# Antibody edits against a bacterial YhcH/YjgK/YiaL family protein

How can an antibody grip a surface where acids and bases sit side by side? On this bacterial YhcH/YjgK/YiaL family protein, one stretch of the site crowds an arginine among acidic residues, while another sets a tyrosine near a lysine. A charge that attracts one neighbour can repel the next.

Target sequence: MIIDTLANMELYKDFNEKIYKGLTFLKETDVATLPVGRYDIDGDAVFALVQEYETKPLDECRWEAHYKYTDIQYVVQGAEQMGYTNIAGTTKTEDRPADDVYFLVAVGDLLQVKEGFFAVFTPEDAHMPGIAIEEPKPIKKVVIKVAL

Starting antibody Fv: VH: EVQLQQSGPELVQPGASVKISCKTSGYTFTNDDMHWVKQSHGKSLEWIGGINPRYGLTSYKQSFKDKATLTVDKSSSTAYMELNSLTSEDSAVYYCATGQFDYWGQGTLVTVSA VL: DILLTQSPAILSVSPGERVSFSCRASQSVDNYLHWFQQRINGSPRLLIEYASKLASGIPSRFSGSGSGTDFTLTINSVESEDIADYYCQQNWDKPLTFGSGTKLEIK

The two are predicted to dock like this:
Amino acid sequence: MIIDTLANMELYKDFNEKIYKGLTFLKETDVATLPVGRYDIDGDAVFALVQEYETKPLDECRWEAHYKYTDIQYVVQGAEQMGYTNIAGTTKTEDRPADDVYFLVAVGDLLQVKEGFFAVFTPEDAHMPGIAIEEPKPIKKVVIKVAL
Amino acid sequence: EVQLQQSGPELVQPGASVKISCKTSGYTFTNDDMHWVKQSHGKSLEWIGGINPRYGLTSYKQSFKDKATLTVDKSSSTAYMELNSLTSEDSAVYYCATGQFDYWGQGTLVTVSA
Amino acid sequence: DILLTQSPAILSVSPGERVSFSCRASQSVDNYLHWFQQRINGSPRLLIEYASKLASGIPSRFSGSGSGTDFTLTINSVESEDIADYYCQQNWDKPLTFGSGTKLEIK
Repeated sequence: MIIDTLANMELYKDFNEKIYKGLTFLKETDVATLPVGRYDIDGDAVFALVQEYETKPLDECRWEAHYKYTDIQYVVQGAEQMGYTNIAGTTKTEDRPADDVYFLVAVGDLLQVKEGFFAVFTPEDAHMPGIAIEEPKPIKKVVIKVAL
Repeated sequence: EVQLQQSGPELVQPGASVKISCKTSGYTFTNDDMHWVKQSHGKSLEWIGGINPRYGLTSYKQSFKDKATLTVDKSSSTAYMELNSLTSEDSAVYYCATGQFDYWGQGTLVTVSA
Repeated sequence: DILLTQSPAILSVSPGERVSFSCRASQSVDNYLHWFQQRINGSPRLLIEYASKLASGIPSRFSGSGSGTDFTLTINSVESEDIADYYCQQNWDKPLTFGSGTKLEIK
């Protein structure tokens, strides 16, 4: 798991070519103006999901993980908390491989992710996105899906 | 108690469009996907597509990409499927179902008259 | 697309008999194979999820087994209320697909 500001993206240039391609898209595109939807960066290897939603109380959020894709979750406007723990010691409760997602019972830490920051969650990282800091609030987020 | 209540039967002319509703209750609408399934008389079930109500993101079986449009109204906890350019091949019962297929609507009969 | 082949097309049995339904996938779906019951004029009803897990509210006379490409639904002792069509379904890959179905009849 990584959490950092987009301003530091050059630290990741040699870490993973596809991750860096995703960060480059966030830097070079005015994502604040993009409508909700999917945007291909490199076909199914790297693509962006532009999302707008309201954050929710912790008890309404779900732990999830992925099999095939790493997430770069970038906050465009607003802020949320994201739960994090490693998938070791978690218990799978629901499985949807056709959607590259499964849901978990897990205990982990809450990380505040604000405008201009991104979090990287690999298939080893269970995460619970969309948690309200206090009251539910609107958020704009871009999720870059990076194939393994 | 989870319930999926679909709109009533439709009798339509060839070339028309129809929009089927699936009103949900008993769970948080934005926390689960909604699927749509076609069943022609005497035939098996055929997955049309699904929608994530939180984000509005859709996926479709290739044969339905130009036939069906899936939408949601979060404020009313209602999913919709619009079928366009109807032909007799589209006469079927159409179901909505939750992401785990553990709850299904009662079905909506669409009949395309000659 | 993953093809699910169900056999036989029709099973005809007496009350109290044990019956088994076969579903074969054209490629491995691991354990992501689910079973449904549909009575005449009814909606599909989830029976078994993940090949072998009994769904909520389903009688214990139903069971599922298998993995990979070959799956079996079993009714240990058939009751008259079990007259229905039975479908397998996979969620391993998109598009999601259903089998052709097996009709259960009572002699």

All structures and binding outcomes here come from computation, and none has been measured. Antibody residues are marked HC (heavy chain) or LC (light chain), and unmarked residues belong to the target. Numbering is sequential along each chain. Each trial edits the best design so far, called the incumbent.

## HC p.Arg54Tyr and HC p.Leu57Glu

Are these two CDR-H2 edits better, worse or a tie?

Better, by prediction, and both are carried forward. HC Arg54 packs against Tyr53 and Lys56, bringing two positive charges together. Tyrosine keeps that packing without the repulsion, and adds contact with Glu54 and a hydrogen bond to its backbone. HC Glu57 trades leucine's packing on Gly37 and Leu49 for a hydrogen bond to Gln51. Either edit could account for the gain.

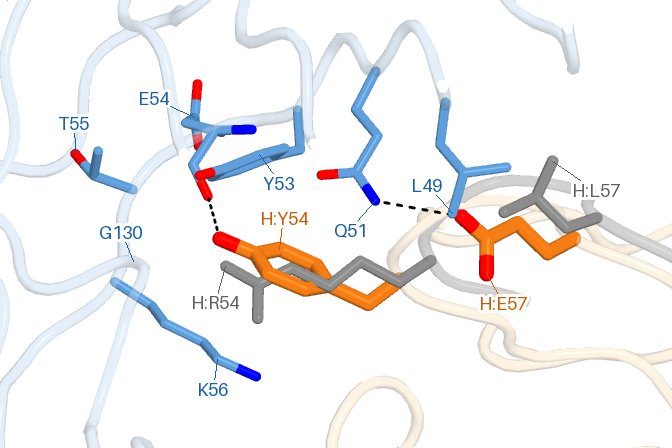
HC p.Arg54Tyr and HC p.Leu57Glu near Gln51, Tyr53 and Lys56, with old side chains gray, new ones orange and target residues blue. Here and below, any dashes link polar atoms that lie close in one sampled model; a bond that most other predictions lack is treated as absent in the text.

## HC p.Tyr55His and LC p.Asn91Glu

Should this variant count as a downgrade from the incumbent?

Yes, a predicted downgrade, so it is dropped. In CDR-H2, histidine packs on Gln51 and Tyr53 as tyrosine does, but HC Glu57 exchanges its Gln51 bond for contact with Leu49. In CDR-L3, LC Glu91 loses asparagine's hydrogen bond to the Asp95 backbone, and LC Trp92 loses a backbone bond to Ala98. Another acid may be unwelcome beside this acidic stretch.

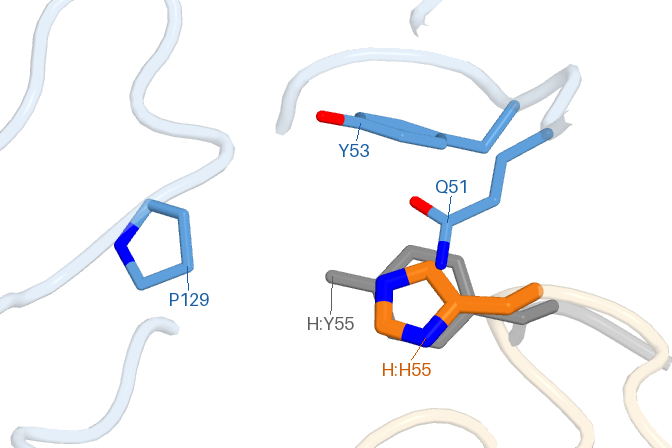
HC p.Tyr55His with Gln51 and Tyr53.

## HC p.Gln100Leu, LC p.Val29Ile and LC p.Trp92Lys

Do these edits favour or disfavour binding?

They favour predicted binding, and all three join the incumbent. In CDR-H3, glutamine packs only on Glu94, whereas leucine also reaches Arg96, plausibly against the hydrocarbon parts of both side chains. LC Lys92 gives up tryptophan's packing on Pro97 but has the same backbone bond to Ala98. LC position 29 makes no lasting contact either way. Elsewhere, HC Asp32 sheds an unfavourable approach to Glu94, and HC Asn31 loses a bond to Arg62. The credit cannot be divided.

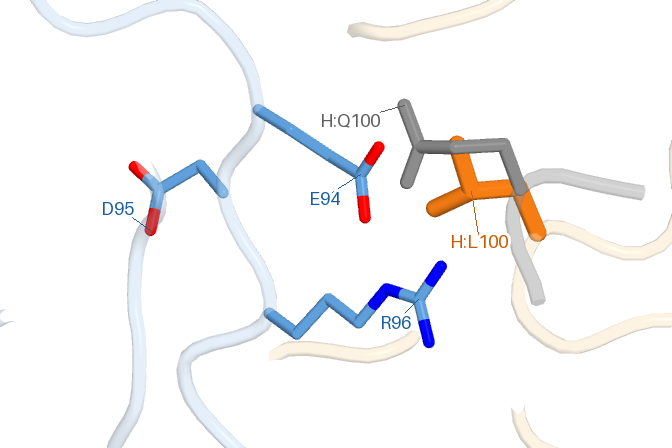
HC p.Gln100Leu with Glu94, Asp95 and Arg96.

## HC p.Tyr55Asn and HC p.Glu57Thr

Is this pair better, worse or a tie?

Worse in the model, and not kept. HC Asn55 retains tyrosine's contact with Gln51 but leaves Tyr53, while HC Thr57 only grazes Gln51, where glutamate makes a hydrogen bond. The shorter side chains probably cover too little of this strand.

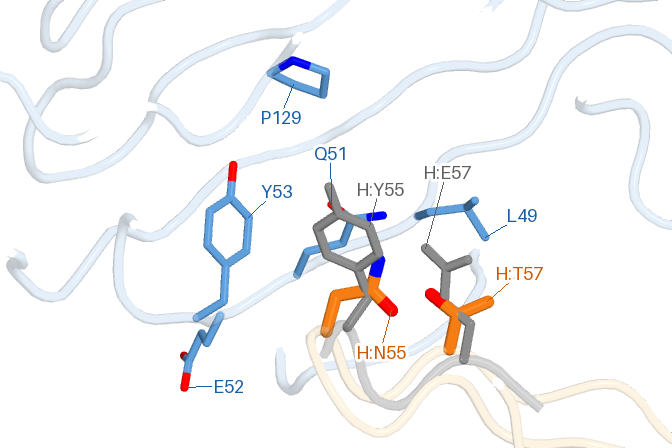
HC p.Tyr55Asn and HC p.Glu57Thr near Leu49, Gln51 and Tyr53.

## LC p.Asn91Tyr and LC p.Lys92Asp

Would this CDR-L3 variant be a downgrade?

No, essentially a lateral move in the prediction, and the incumbent stays. LC Tyr91 replaces a backbone bond to Ala98 with packing on Pro97. LC position 92 keeps its own Ala98 bond despite the charge reversal, which makes sense for a bond that needs no side chain.

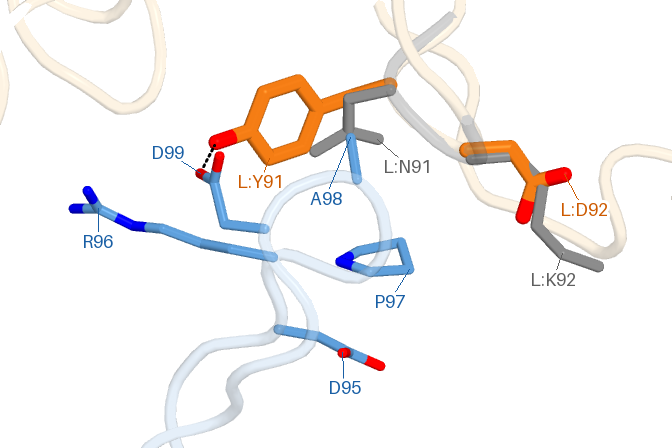
LC p.Asn91Tyr and LC p.Lys92Asp near Pro97 and Ala98.

## HC p.Asp33Arg and HC p.Gly99Glu

What do these edits do for binding?

They are expected to disfavour it, and are discarded. In CDR-H1, HC Asp33 forms a salt bridge with Arg96 while lying close to Asp99; arginine pairs with Asp99 instead. In CDR-H3, glycine hardly meets Arg96, whereas HC Glu99 bridges to it but also approaches Asp99. HC Leu100 loses its packing on Glu94 and Arg96, and HC Asn31 its bond to Lys56. The new ion pairs seem not to repay those losses.

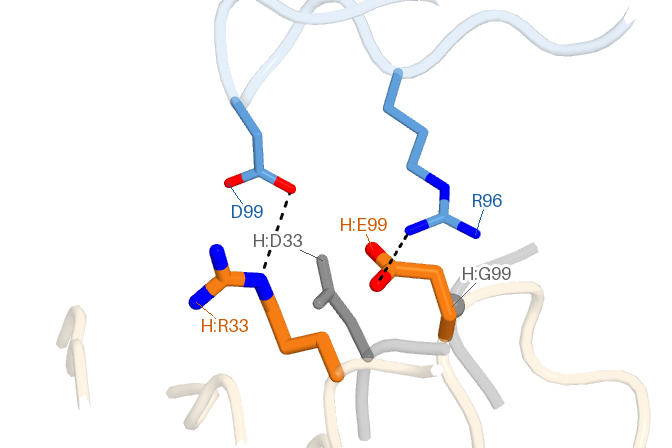
HC p.Asp33Arg and HC p.Gly99Glu with Arg96 and Asp99.

## HC p.Asp33Gln, HC p.Tyr54Lys and LC p.Asp93Lys

Better, worse or a tie for this trio?

Far worse, as computed, and none is retained. HC Gln33 hydrogen-bonds to Asp99 but forfeits the Arg96 salt bridge. HC Lys54 still packs on Tyr53, but loses the Glu54 bond and puts positive charge back beside Lys56. In CDR-L3, LC Lys93 gives up aspartate's salt bridge with Lys68 and only brushes Ala98. Each edit suits a basic target residue less well, so the costs may add up.

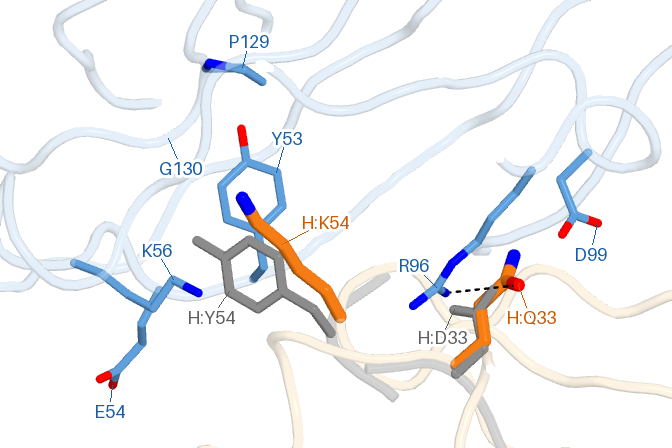
HC p.Tyr54Lys and HC p.Asp33Gln near Tyr53, Lys56, Arg96 and Asp99.

## HC p.Gly99Glu, LC p.Tyr50Ser and LC p.Lys94Gln

Is this combination a downgrade from the incumbent?

Yes, the model marks it down, and it is set aside. HC Glu99 again pairs with Arg96 near Asp99, while HC Asp33 loses its own Arg96 bridge, suggesting competition. In CDR-L2, serine cannot keep tyrosine's bond to the Asp95 backbone. In CDR-L3, LC Gln94 replaces lysine's Asp99 salt bridge with hydrogen bonds to Asp99 and the Ala98 backbone. HC Asn31 also releases Lys56, and HC Tyr54 loses packing on Glu54, so no single cause stands out.

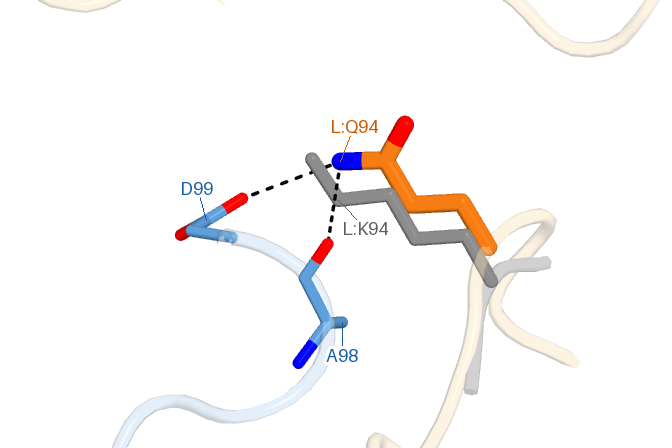
LC p.Lys94Gln with Ala98 and Asp99.

## HC p.Asn31Ser and HC p.Tyr54Ala

Does this pair favour or disfavour binding?

It disfavours modelled binding, so the incumbent stands. In CDR-H1, serine loses asparagine's hydrogen bond to Lys56. HC Ala54 just skims Glu52 and Tyr53, giving up tyrosine's broad packing and its bond to the Glu54 backbone. Alanine carries no charge, so avoiding repulsion from Lys56 is probably only part of what tyrosine offers.

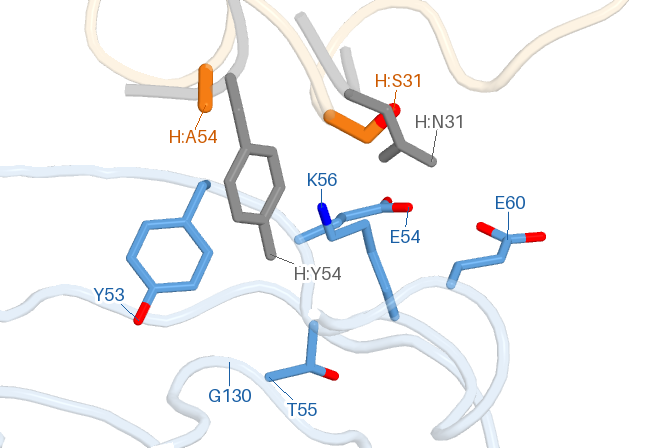
HC p.Tyr54Ala and HC p.Asn31Ser near Tyr53, Glu54 and Lys56.

## HC p.Tyr55Leu and HC p.Glu57His

Does this variant come out better, worse or tied?

A predicted tie, leaving the incumbent in place. HC Leu55 packs on Gln51 and Tyr53 just as tyrosine does. HC His57 preserves the hydrogen bond to Gln51 and adds packing there and on Leu49. Apparently neither a ring at HC position 55 nor an acid at HC position 57 is required.

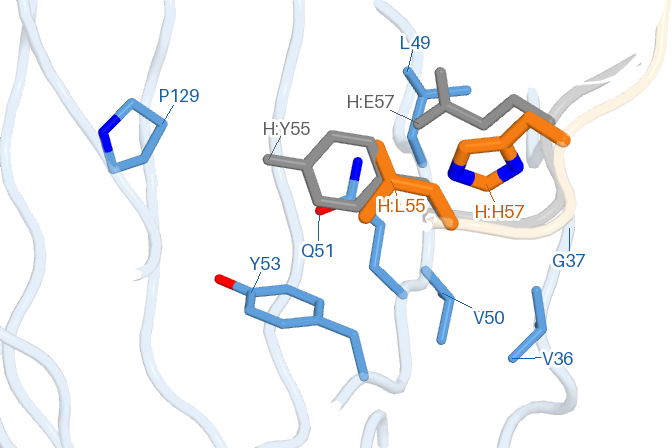
HC p.Tyr55Leu and HC p.Glu57His near Leu49, Gln51 and Tyr53.

## HC p.Gly56Leu and LC p.Asn91Val

Should these edits be considered a downgrade?

No, a predicted upgrade, and both are carried forward. HC position 56, in CDR-H2, has no persistent target contact before or after. LC Val91 loses the backbone bond to Ala98 and touches Pro97 and Ala98 only lightly. The contacts do not explain the gain; a change in loop shape is one untested possibility.

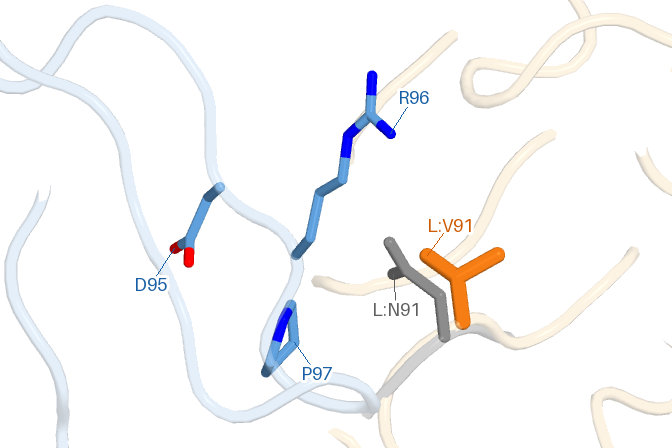
LC p.Asn91Val near Asp95, Arg96 and Pro97.

## HC p.Asn31Tyr, HC p.Leu100Asp and LC p.Tyr32Ser

How do these three bear on binding?

They disfavour it in the prediction, and are not adopted. HC Tyr31 packs on Arg62, which asparagine only grazes. However, HC Asp100 abandons leucine's packing on Glu94 and Arg96 without forming a salt bridge, and HC Asp33 loses its bridge to Arg96. In CDR-L1, serine loses tyrosine's hydrogen bond to Asp95 and its packing on Asp95 and Pro97. Uncovering this stretch from both chains likely outweighs the new contact.

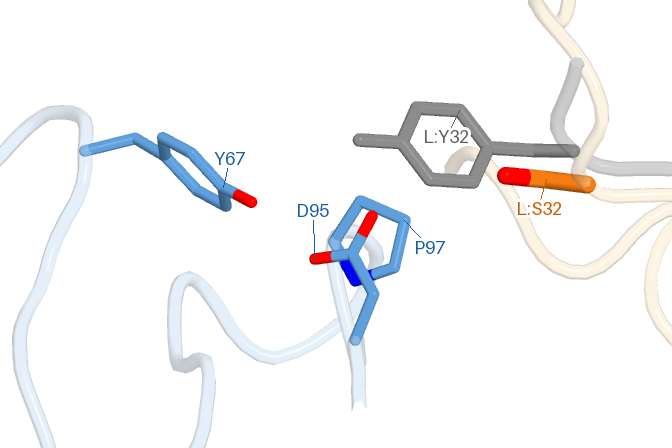
LC p.Tyr32Ser with Tyr67, Asp95 and Pro97.

## LC p.Tyr50Asn and LC p.Val91Ile

Is this light-chain pair better, worse or a tie?

A computed tie, so nothing changes. LC Ile91 brushes Pro97 and Ala98 much as valine does. LC Asn50 loses both tyrosine's packing on Asp95 and its bond to that backbone. Those contacts may be dispensable, unless isoleucine compensates in a way the contacts do not show.

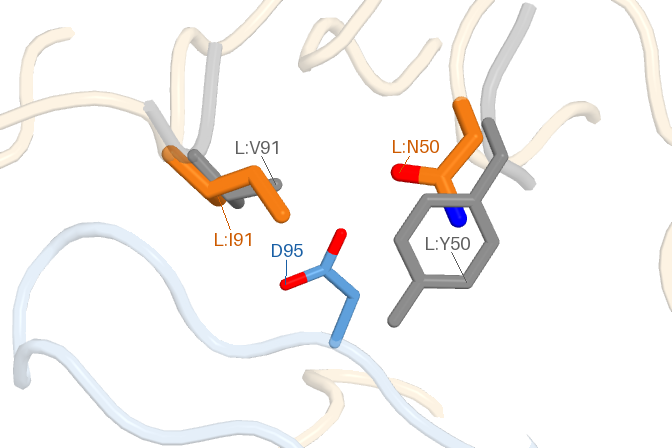
LC p.Val91Ile and LC p.Tyr50Asn with Asp95.

## HC p.Tyr55Val and LC p.Lys92Arg

Does this variant amount to a downgrade?

No, the model sees a sideways step, and the incumbent remains. HC Val55 maintains packing on Gln51 and Tyr53, and LC Arg92 keeps the backbone bond to Ala98. HC Glu57 loses its Gln51 bond at no evident cost, suggesting that bond contributes modestly.

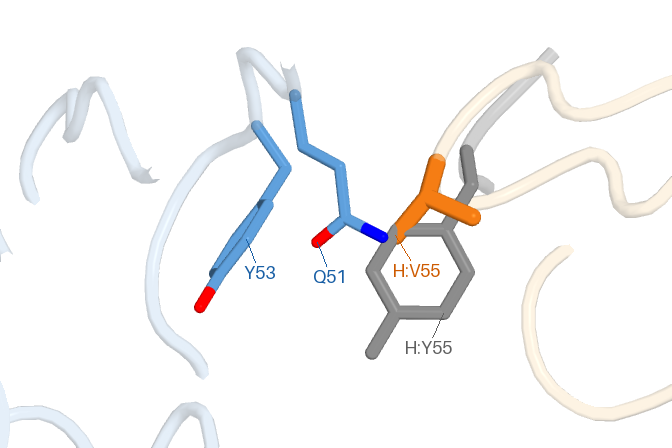
HC p.Tyr55Val with Gln51 and Tyr53.

## HC p.Asp33Glu and HC p.Glu57Gln

Do these edits favour or disfavour binding?

They are predicted to do neither, and are not kept. HC Glu33 loses the Arg96 salt bridge yet stays near Asp99. HC Gln57 loses the Gln51 bond, only skimming that residue and Leu49. LC Asp93 gains a salt bridge with Lys68, which may offset the losses.

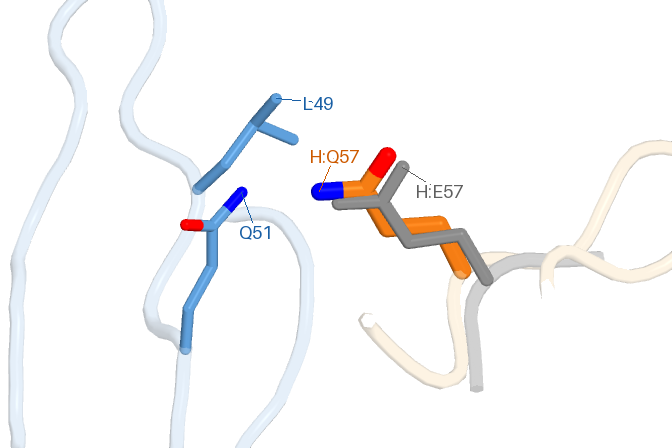
HC p.Glu57Gln with Leu49 and Gln51.

## The resulting design

Which design is best overall?

It carries HC p.Arg54Tyr, p.Gly56Leu, p.Leu57Glu and p.Gln100Leu, with LC p.Val29Ile, p.Asn91Val and p.Trp92Lys. It is predicted to bind far better than the start, and its interface is modelled with confidence.

Final sequences: VH: EVQLQQSGPELVQPGASVKISCKTSGYTFTNDDMHWVKQSHGKSLEWIGGINPYYLETSYKQSFKDKATLTVDKSSSTAYMELNSLTSEDSAVYYCATGLFDYWGQGTLVTVSA VL: DILLTQSPAILSVSPGERVSFSCRASQSIDNYLHWFQQRINGSPRLLIEYASKLASGIPSRFSGSGSGTDFTLTINSVESEDIADYYCQQVKDKPLTFGSGTKLEIK

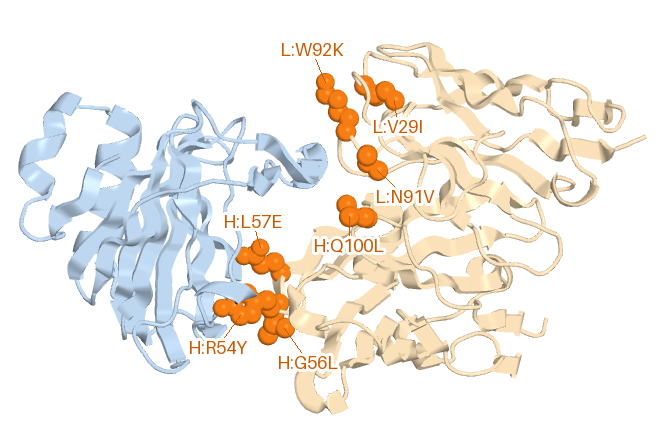
The final complex, with the target pale blue, the antibody pale orange and side chains that differ from the start as orange spheres.

## What does this target want from a binder?

Around Gln51 to Lys56, the predictions favour a large neutral side chain at HC position 54, where tyrosine both packs and bonds to the Glu54 backbone. HC position 55 suits tyrosine, leucine or valine covering Gln51 and Tyr53. At HC position 57, glutamate or histidine can bond to Gln51, though that bond appears optional.

Along Glu94 to Asp99, they favour hydrophobic packing combined with well-placed charges. HC Leu100 covers Glu94 and Arg96, LC Tyr32 covers Asp95 and Pro97, HC Asp32 and HC Asp33 pair with Arg96, and LC Lys94 pairs with Asp99. LC position 92 binds Ala98 through its backbone and tolerates either charge, while LC Tyr50 seems replaceable.

The predictions argue against positive charge beside Lys56, extra acids at HC positions 99 and 100, and small replacements for HC Tyr54 or LC Tyr32. Since every trial combines edits, these preferences for individual positions remain inferences.